Side-chain swaps in a minibinder against Immunity protein 26

Target, Immunity protein 26 from Bacillota: MSKRIKVGNLYGIPLSNGKFAFGRLMKDAGIAIYSHIGTDINDLPVNEEYQFIVGIYKTDINKDLIYIKNIPFESEELEWPPPSYIYDAISGKYQIYHKGEIYSSCKENCIGLEATAAWHTNHIIDRIMGDDKWGGILKLIDNENNFR

Starting binder: SSFFFFFFFFFWYDVDAEVLEELRVGPIRRVTSRVTVYDRDDGTVKGYKEVTVQRADDLPPWQLVSQKEIDR

The two are predicted to dock like this:
């Protein structure tokens, strides 16, 4: 039975190999995907190590994910996703989004951040499975081709 | 799709979105919407925002470009 979508909800994410990934819902439509992969839905993560944190579409959560339980974060600060970057492809301007605020920045400060974007479940699964055709491109990395 | 705008930046709130402008510049599609933000618990209006998102051809996600609080 699905539950109300709420910060701290732990979800199971069925993978194509019969295993399960796990996601913990954050503020700003963020989902923190655990590094731990379970052999079944009851093989839950035992620490708060995440492989990545991205935005997820609200409509996908109850459709595609399996609610397990609510685990409140230890503090309000931990409920927020890390900063993410905004790149205006027309102006070429970089900004940083964090906790509902947007402020001017530069490309160098955005290296290593995820794009401020939302993903459908199938693309999140592709990233978990190592077939990241699109999503990993939006995490900003220092591209040596741009410096040559 | 209208479901994209319910979801992207207002996870804690229910929202309605009205497209104000669509723009295409080469491979970039840009959409600006007026977003009505509702309180999740009682359904009252919490505020309004103007949100611009963009999507590059062949990349699945919509990405935030700007948002600002607005009066109705």
């Amino acid at each position: 039975m699905s539950k109300r979508i709420k910060v701290g909800n732990l979800y199971g994410i069925p993978l194509s190999n019969g295993k399960f990934a796990f996601g913990r819902l954050m503020k700003d439509a963020g989902i923190a995907i655990y590094s731990h992969i379970g052999t079944d839905i009851n093989d839950l993560p035992v620490n708060e190590e995440y492989q990545f944190i991205v935005g997820i579409y609200k409509t996908d959560i109850n459709k595609d994910l399996i609610y397990i339980k609510n685990i409140p974060f230890e503090s309000e600060e931990l409920e927020w996703p890390p900063p993410s970057y905004i790149y205006d492809a027309i102006s070429g301007k970089y900004q940083i989004y964090h906790k509902g605020e947007i402020y001017s920045s530069c490309k160098e400060n955005c290296i290593g951040l995820e794009a401020t974007a939302a993903w459908h479940t199938n693309h999140i699964i592709d990233r978990i499975m190592g077939d990241d055709k699109w999503g990993g491109i939006l995490k900003l990395i220092d591209n040596e081709n741009n410096f040559r | 799709s209208s479901f994209f705008f319910f979801f992207f930046f207002f996870f804690w709130y229910d929202v309605d979105a009205e497209v104000l402008e669509e723009l295409r510049v080469g491979p970039i599609r840009r959409v600006t919407s007026r977003v009505t933000v509702y309180d999740r618990d009682d359904g009252t209006v919490k505020g309004y925002k103007e949100v611009t998102v963009q999507r590059a051809d062949d990349l699945p996600p919509w990405q935030l470009v700007s948002q600002k609080e607005i009066d109705r």

All structures and effects described here were computed rather than measured, and real binding may differ.

1. Versus the starting design, the p.Pro61Gln variant was predicted to be the stronger binder. The proline, in a binder loop, had rested against target Ala117, Trp119 and Leu138, and glutamine kept only the latter two. Glutamine frees the backbone and adds a polar amide, but the contacts did not explain the gain. This variant became the template, the best design so far, on which further swaps were made.

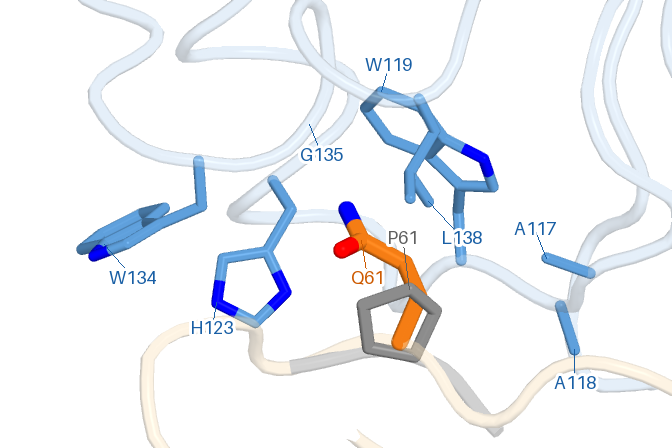
The p.Pro61Gln swap near target Ala117, Trp119 and Leu138, with the old side chain in gray, the new one in orange and target residues in blue. Each close-up shows one of several predicted models, with close polar atoms joined by dashes; the discussion ignores those that don't recur across predictions.

2. For p.Phe7His, the computed call was no appreciable difference. Phe7, in the binder's first helix, had leaned on target Ala118, whereas histidine only grazed target Tyr57, Lys58 and Thr59. The phenyl contact therefore probably contributed little, and the template stayed as it was.

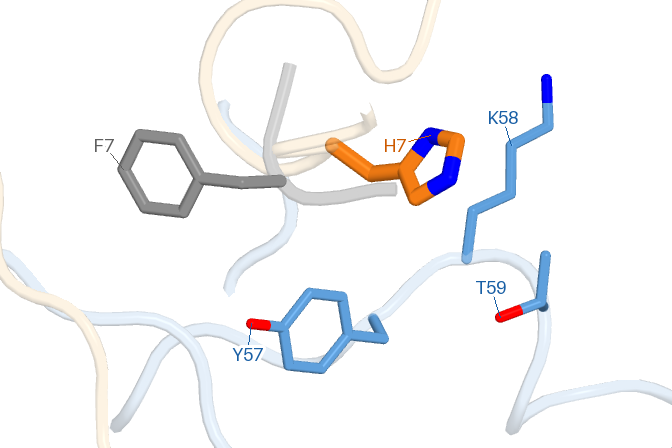
The p.Phe7His swap beside target Tyr57, Lys58 and Thr59, with the old binder laid onto the new pose.

3. In silico, p.Gln54Phe with p.Gln61Glu lowered affinity sharply. Gln54, on the binder's third strand, had hydrogen-bonded to the backbone of target Tyr87, and Gln61 had lain against target Trp119 and Leu138. The variant could not be placed reliably on the target. A phenyl ring cannot supply that hydrogen bond, and a carboxylate is costly beside nonpolar groups, so either swap may have been responsible. Neither was kept.

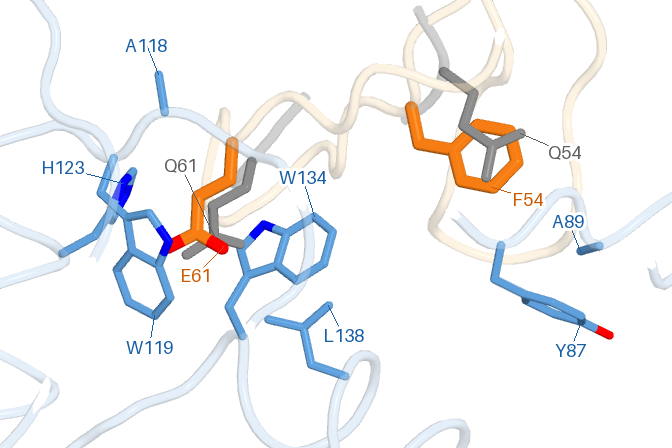
The p.Gln61Glu and p.Gln54Phe swaps, with target Tyr87, Ala89, Trp119 and Leu138.

4. The pairing of p.Asp58Gly and p.Gln61Glu seemed to hurt predicted binding. Asp58, in a binder loop, had formed a salt bridge with target Arg148; glycine merely brushed target Trp134. Glu61 stayed on target Trp119 but left Leu138. Binder Phe8 gained contact with target Ala118, while binder Trp62 lost its backbone hydrogen bond to that residue. Added flexibility and a relocated charge may together have unsettled the loop, and both swaps were dropped.

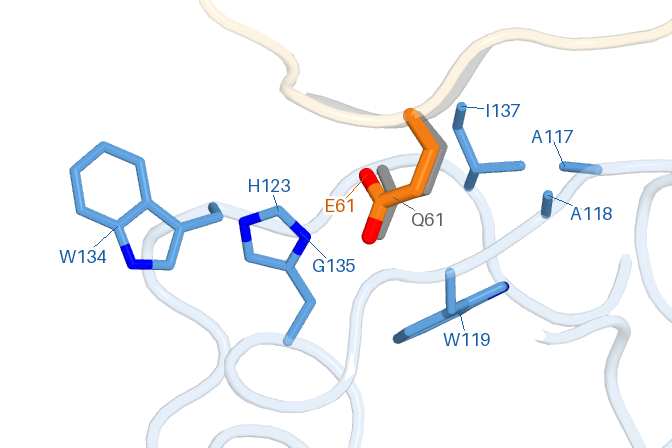
The p.Gln61Glu swap among target Ala118, Trp119, His123 and Trp134.

5. The binder with p.Trp12Met, p.Arg40Gln, p.Gln61Leu and p.Val65Lys underperformed the template by a wide margin in the prediction, and had no dependable pose. Loop residue Trp12 had covered a nonpolar patch of target Ile5, Leu25, Ala29 and Ile61. Val65, on the fourth strand, had touched target Asp88 and bonded through its backbone to target Gln95. Gln61 had met target Trp119 and Leu138, while loop residue Arg40 had no regular partner. With several contact sites altered at once, the cause could not be isolated, and the set was discarded.

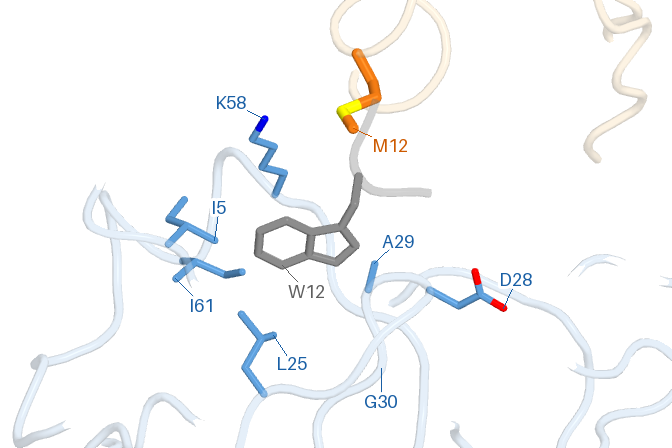
The p.Trp12Met swap near target Ile5, Leu25, Ala29 and Ile61, with the variant laid onto the template's pose.

6. The modelled effect of p.Phe7Gly, p.Trp12Glu, p.Asp58Ser and p.Trp62Val on target engagement was a large reduction. In the template, Phe7 had touched target Ala118, Trp12 had covered the nonpolar patch, Asp58 had paired with target Arg148, and loop residue Trp62 had bonded backbone to backbone with target Ala118. No trustworthy arrangement emerged to show what replaced these contacts. Removing so much aromatic surface while putting glycine in a helix may have weakened both fold and interface. The template stood.

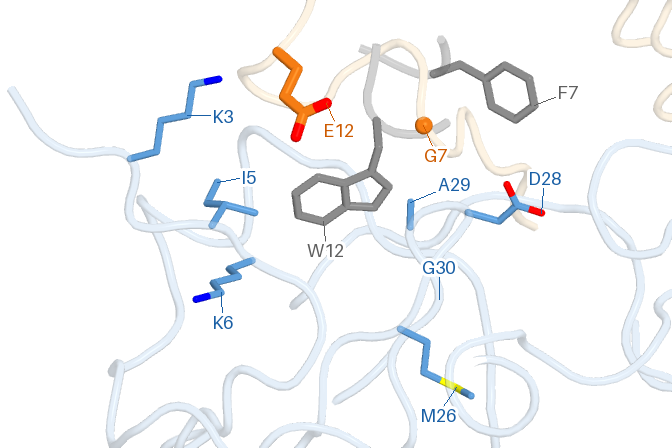
The p.Trp12Glu and p.Phe7Gly swaps near target Ile5, Lys6, Met26 and Ala29, with the variant laid onto the template's pose.

7. Versus the template, the variant with p.Asp58Glu, p.Gln61Leu, p.Trp62Met and p.Gln63Tyr was expected to be much the weaker binder. These swaps rewrote the loop leading into the fourth strand, and the start of that strand. The original residues had engaged target Arg148, Trp119 with Leu138, Ala118, and Ala117, respectively. The new pose was too uncertain to interpret, although the result suggested that keeping the charge at binder position 58 and offering nonpolar bulk nearby was not enough. None was carried forward.

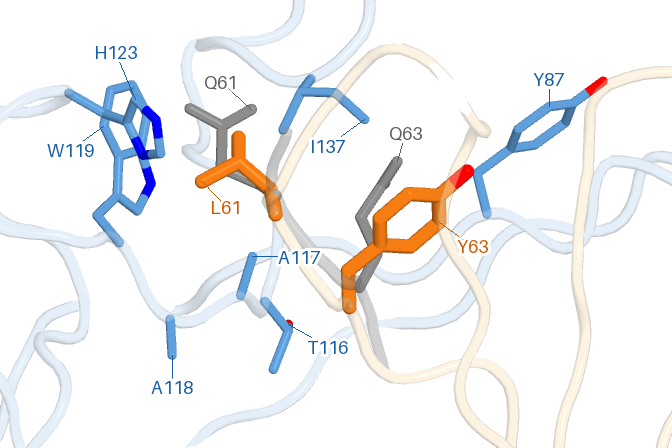
The p.Gln61Leu and p.Gln63Tyr swaps beside target Thr116, Ala117, Ala118 and Trp119.

8. For p.Arg30Tyr with p.Gln61Gly, the computed call was far worse. Arg30, on the binder's second strand, had made a salt bridge with target Asp88 and lain against target Ile90, a dual role suited to its charged tip and aliphatic stem. Tyrosine lacks that charge, and glycine left no side chain for target Trp119 and Leu138. Either loss could explain why the variant found no convincing pose, and both swaps were set aside.

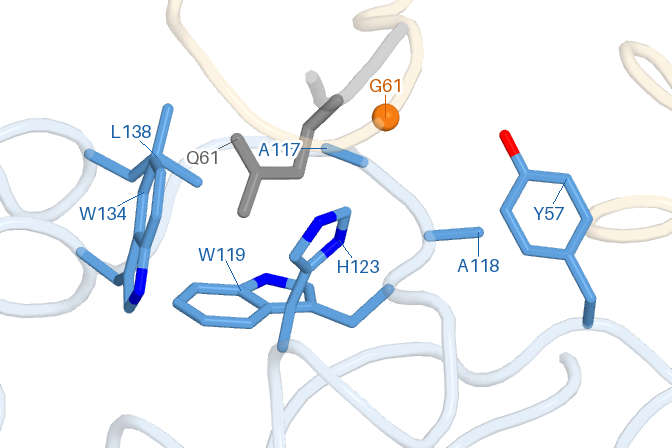
The p.Gln61Gly swap among target Ala117, Trp119, Trp134 and Leu138.

9. In silico, p.Trp12Phe, p.Gln54Ala, p.Asp58Gly and p.Gln61Ala together lowered affinity greatly. The binder shifted, and Phe12 met target Ile5, Lys6 and Val7 instead of covering the nonpolar patch. The hydrogen bond to target Tyr87 and the salt bridge to target Arg148 vanished, and Ala61 only skimmed target Ala118. Binder Leu59 and Gln63 also left target Leu138 and Ala117. New contacts from binder Phe8, Phe9 and Phe11 to target Ala118, Asp28 and Tyr57 apparently could not compensate, and the template was retained.

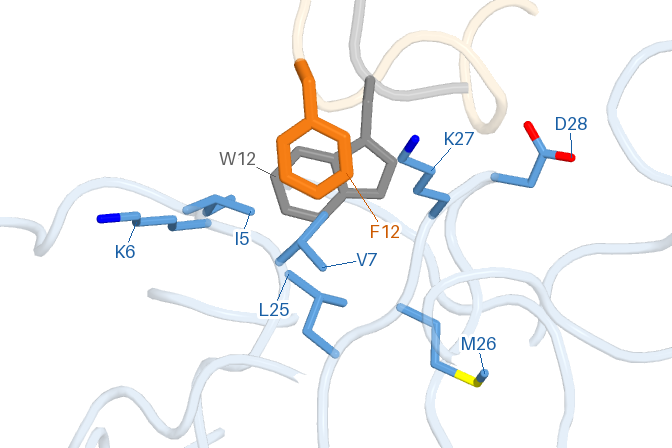
The p.Trp12Phe swap beside target Ile5, Lys6, Val7 and Leu25.

10. The combination of p.Ala56Leu and p.Gln67Met seemed to help predicted binding. On the binder's third strand, Ala56 had lacked a steady partner, and leucine just reached target Ala89. On the fourth, Gln67 had grazed target Tyr97, Gly100 and Ile102, and methionine stayed lightly against Tyr97 and Ile102. Firmer gains appeared elsewhere, with binder Phe4 against target Tyr57 and His120, and binder Phe8 against target Ala118. The faint local contacts did not explain the improvement, which may have been indirect. Both swaps entered the template.

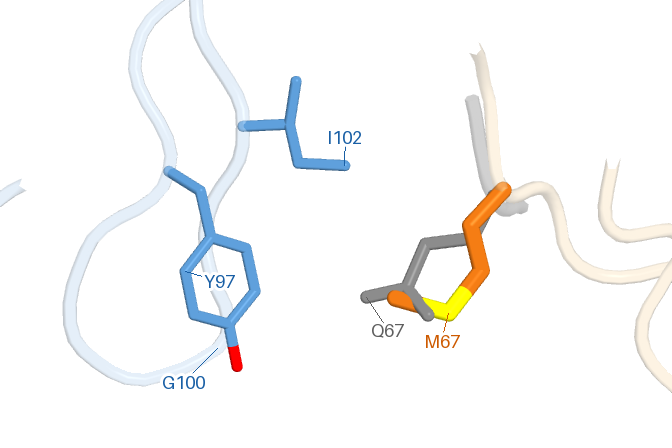
The p.Gln67Met swap near target Tyr97, Gly100 and Ile102.

11. The binder with p.Phe9Leu, p.Phe11Val, p.Trp12Glu and p.Ile28Val was predicted to outbind the template. Helix position 9 exchanged target Thr116 for Asp28 and Tyr97. In the following loop, Val11 kept target Leu25 and Ala29 but gave up Ile5, Lys58 and Ile61, and the backbone hydrogen bond to target Lys58 passed to binder Tyr13. Trp12 had by now lain across target Ile5, Lys6, Val7 and Leu25; glutamate touched Val7 and hydrogen-bonded to its backbone. Val28, on the second strand, preserved the contact with target Ala89. Binder Arg40 newly engaged target Arg4 and the Ile5 backbone, while binder Phe4 lost its recent contacts and Leu59 left target Gly136. Smaller side chains plausibly let polar groups reach the target's backbone, though no single swap could be credited. All four were carried forward.

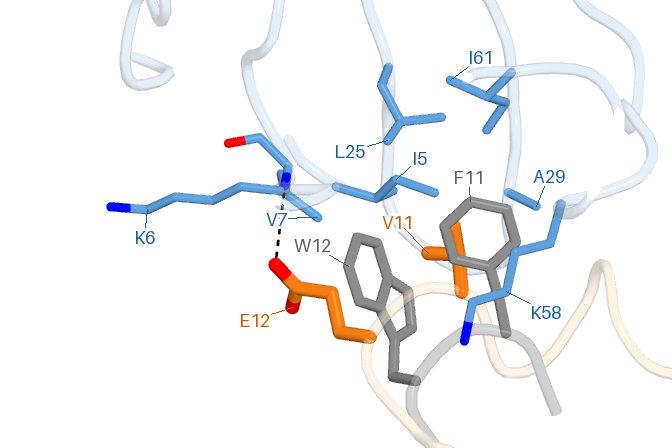
The p.Phe11Val and p.Trp12Glu swaps with target Val7, Leu25, Ala29 and Lys58.

12. The modelled effect of p.Leu9Phe, p.Val11Phe, p.Glu12Gln and p.Gln61Gly on target engagement was a steep decline. Phe9 lost leucine's contacts with target Asp28 and Tyr97. Phe11 left target Leu25 and Ala29 and only brushed Ile5, Met26 and Asp28, while Gln12 let go of target Val7. Gln61 had nestled against target Trp119, Gly136 and Leu138 and bonded to the Gly136 backbone; glycine did none of this. Binder Tyr13 lost its bond to target Lys58, and binder Leu59 slid from target Gly135 and Leu138 to Ile137. Two separate anchors seemed to have loosened together, and the swaps were rejected.

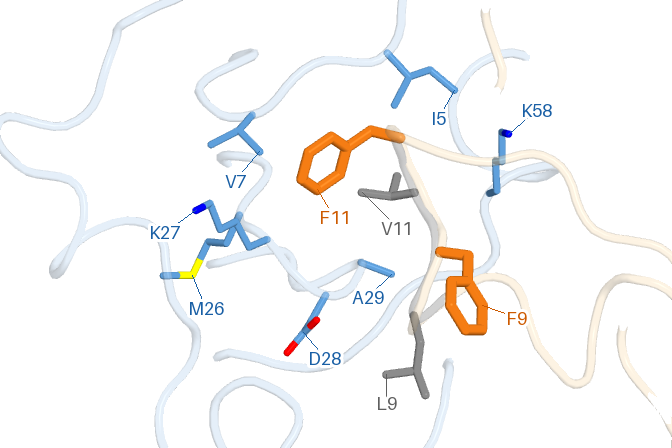
The p.Val11Phe and p.Leu9Phe swaps near target Ile5, Met26, Asp28 and Ala29.

13. Versus the template, the variant with p.Leu9His, p.Val25Phe, p.Arg30Met and p.Leu64Val was predicted to be the weaker binder. Position 9 moved from target Asp28 and Tyr97 to Trp80. Phe25, on the first strand, and Met30 both retained target Ile90, but the salt bridge to target Asp88 was gone. On the fourth strand, Val64 kept its contact and backbone bond with target Thr116 yet lost Ile86 and Tyr97, presumably for lack of reach. Binder Phe7 and Val28 gained target Thr116 and Ile90, but Glu12 left target Val7, Phe8 left target Ala117, and Arg40 approached the like-charged target Lys58. Poorer charge pairing and thinner packing may both have contributed, and the template was unchanged.

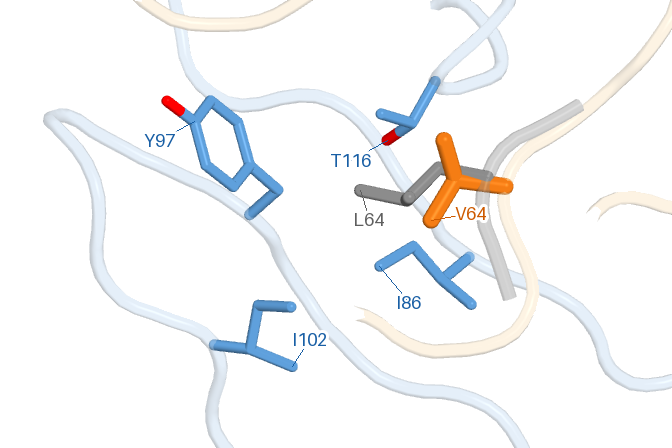
The p.Leu64Val swap among target Ile86, Tyr97, Ile102 and Thr116.

14. For p.Phe4Met, p.Glu12Phe, p.Gln54Leu and p.Val65Ser, the computed call was worse. Loop position 4 lost only a glancing touch on target Tyr57. Phe12 spread over target Ile5, Lys6, Val7, Leu25 and Met26, but without glutamate's hydrogen bond. Leu54 likewise traded bonds to the backbone of target Tyr87 and Ala89 for contact with Asp88. Ser65 lost the backbone bond to target Gln95 and scarcely reached Asp88. Binder Val11 exchanged target Leu25 for Lys58, and Val28 left target Ala89. Nonpolar contact appeared a poor substitute for these hydrogen bonds, and nothing was kept.

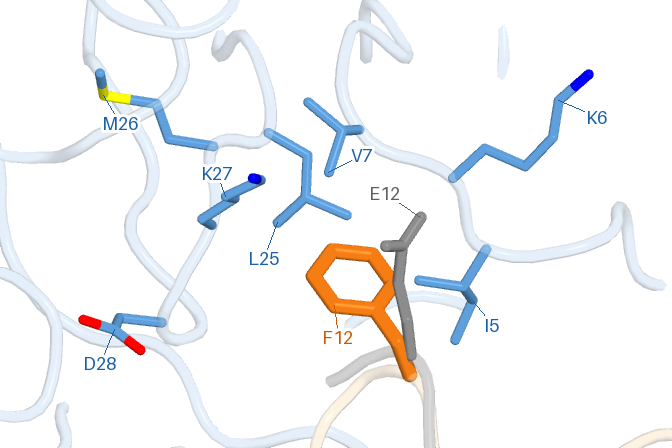
The p.Glu12Phe swap beside target Ile5, Lys6, Val7, Leu25 and Met26.

15. In silico, p.Asp14Asn left affinity about the same. Asp14, on the binder's first strand, had formed a salt bridge with target Lys58, which the neutral amide hardly touched. Binder Val11 meanwhile gained target Ile5. Either the bridge was worth little or the new contact offset its loss. The template kept aspartate.

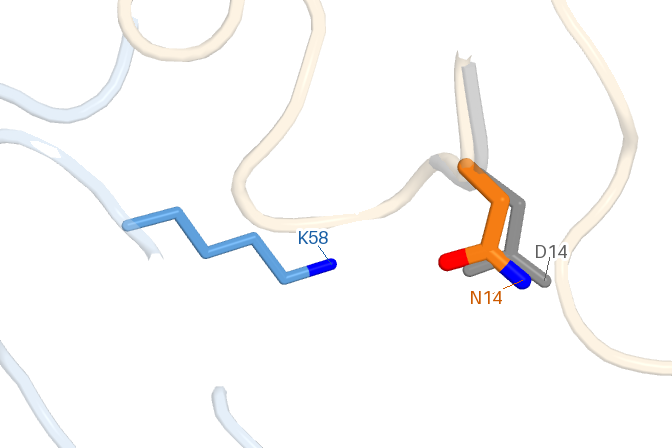
The p.Asp14Asn swap next to target Lys58.

16. The pairing of p.Phe4Pro and p.Trp62Val seemed to do little or nothing to predicted binding. Proline gave up a faint contact with target Tyr57, while Val62 settled against that tyrosine and preserved the backbone bond to target Ala118, which evidently did not require an indole. Binder Glu12 exchanged its hydrogen bond to target Val7 for a salt bridge with target Lys27. Binder Val11 and Val28 gained target Ile5 and Ile90, as binder Leu59 and Gln61 lost packing against target Gly135 and Gly136. Gains and losses may have cancelled, and neither swap was adopted.

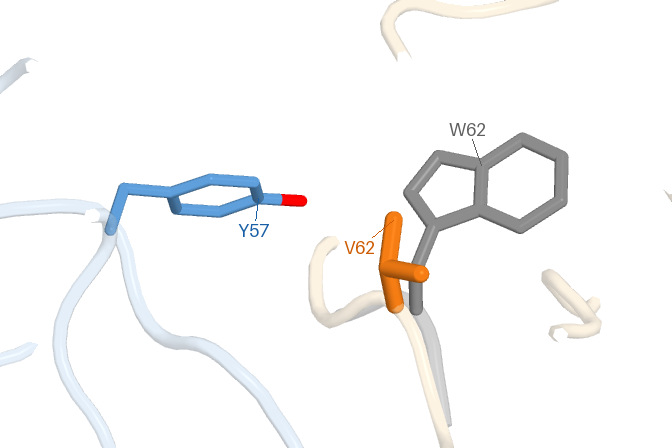
The p.Trp62Val swap next to target Tyr57.

The best design was the template from round 11, carrying p.Phe9Leu, p.Phe11Val, p.Trp12Glu, p.Ile28Val, p.Ala56Leu, p.Pro61Gln and p.Gln67Met. It was predicted to bind far better than the starting design, with a confidently modelled interface.

Final binder: SSFFFFFFLFVEYDVDAEVLEELRVGPVRRVTSRVTVYDRDDGTVKGYKEVTVQRLDDLPQWQLVSMKEIDR

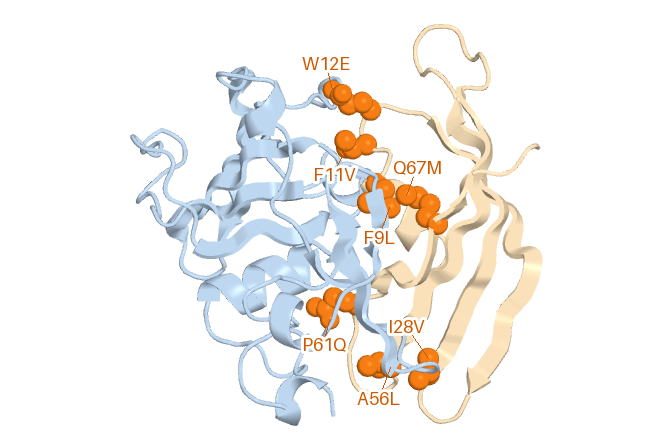
The whole final complex, with the target in pale blue, the binder in pale orange and the side chains that differ from the start as orange spheres.

Around target residues 86 to 97, the predictions favored a binder that combined polar anchors with nonpolar packing. Binder Gln54 bonded to the backbone of target Tyr87 and Ala89, and Arg30 paired with target Asp88. Binder Val25 and Val28 covered target Ile90 and Ala89, Leu64 was long enough to reach target Ile86 and Tyr97, and Val65 bonded through its backbone to target Gln95. Every variant that replaced binder Arg30, Gln54, Leu64 or Val65 fared worse, although always alongside other swaps.

Near target Trp119 and Leu138, the predictions favored glutamine at binder position 61, the only improvement traced to a single swap. Its long, neutral side chain could both pack and hydrogen-bond, and combinations with glutamate, leucine, alanine or glycine there all fell behind. At binder positions 9 and 11, aliphatic residues were favored as part of a set with Glu12, which reached the backbone of target Val7. Binder positions 4, 7, 14 and 62 each tolerated a substitution. The predictions argued against restoring aromatic bulk at positions 9, 11 and 12, rewriting several residues from 58 to 63 at once, or trading hydrogen bonds to the target's backbone for nonpolar contact alone.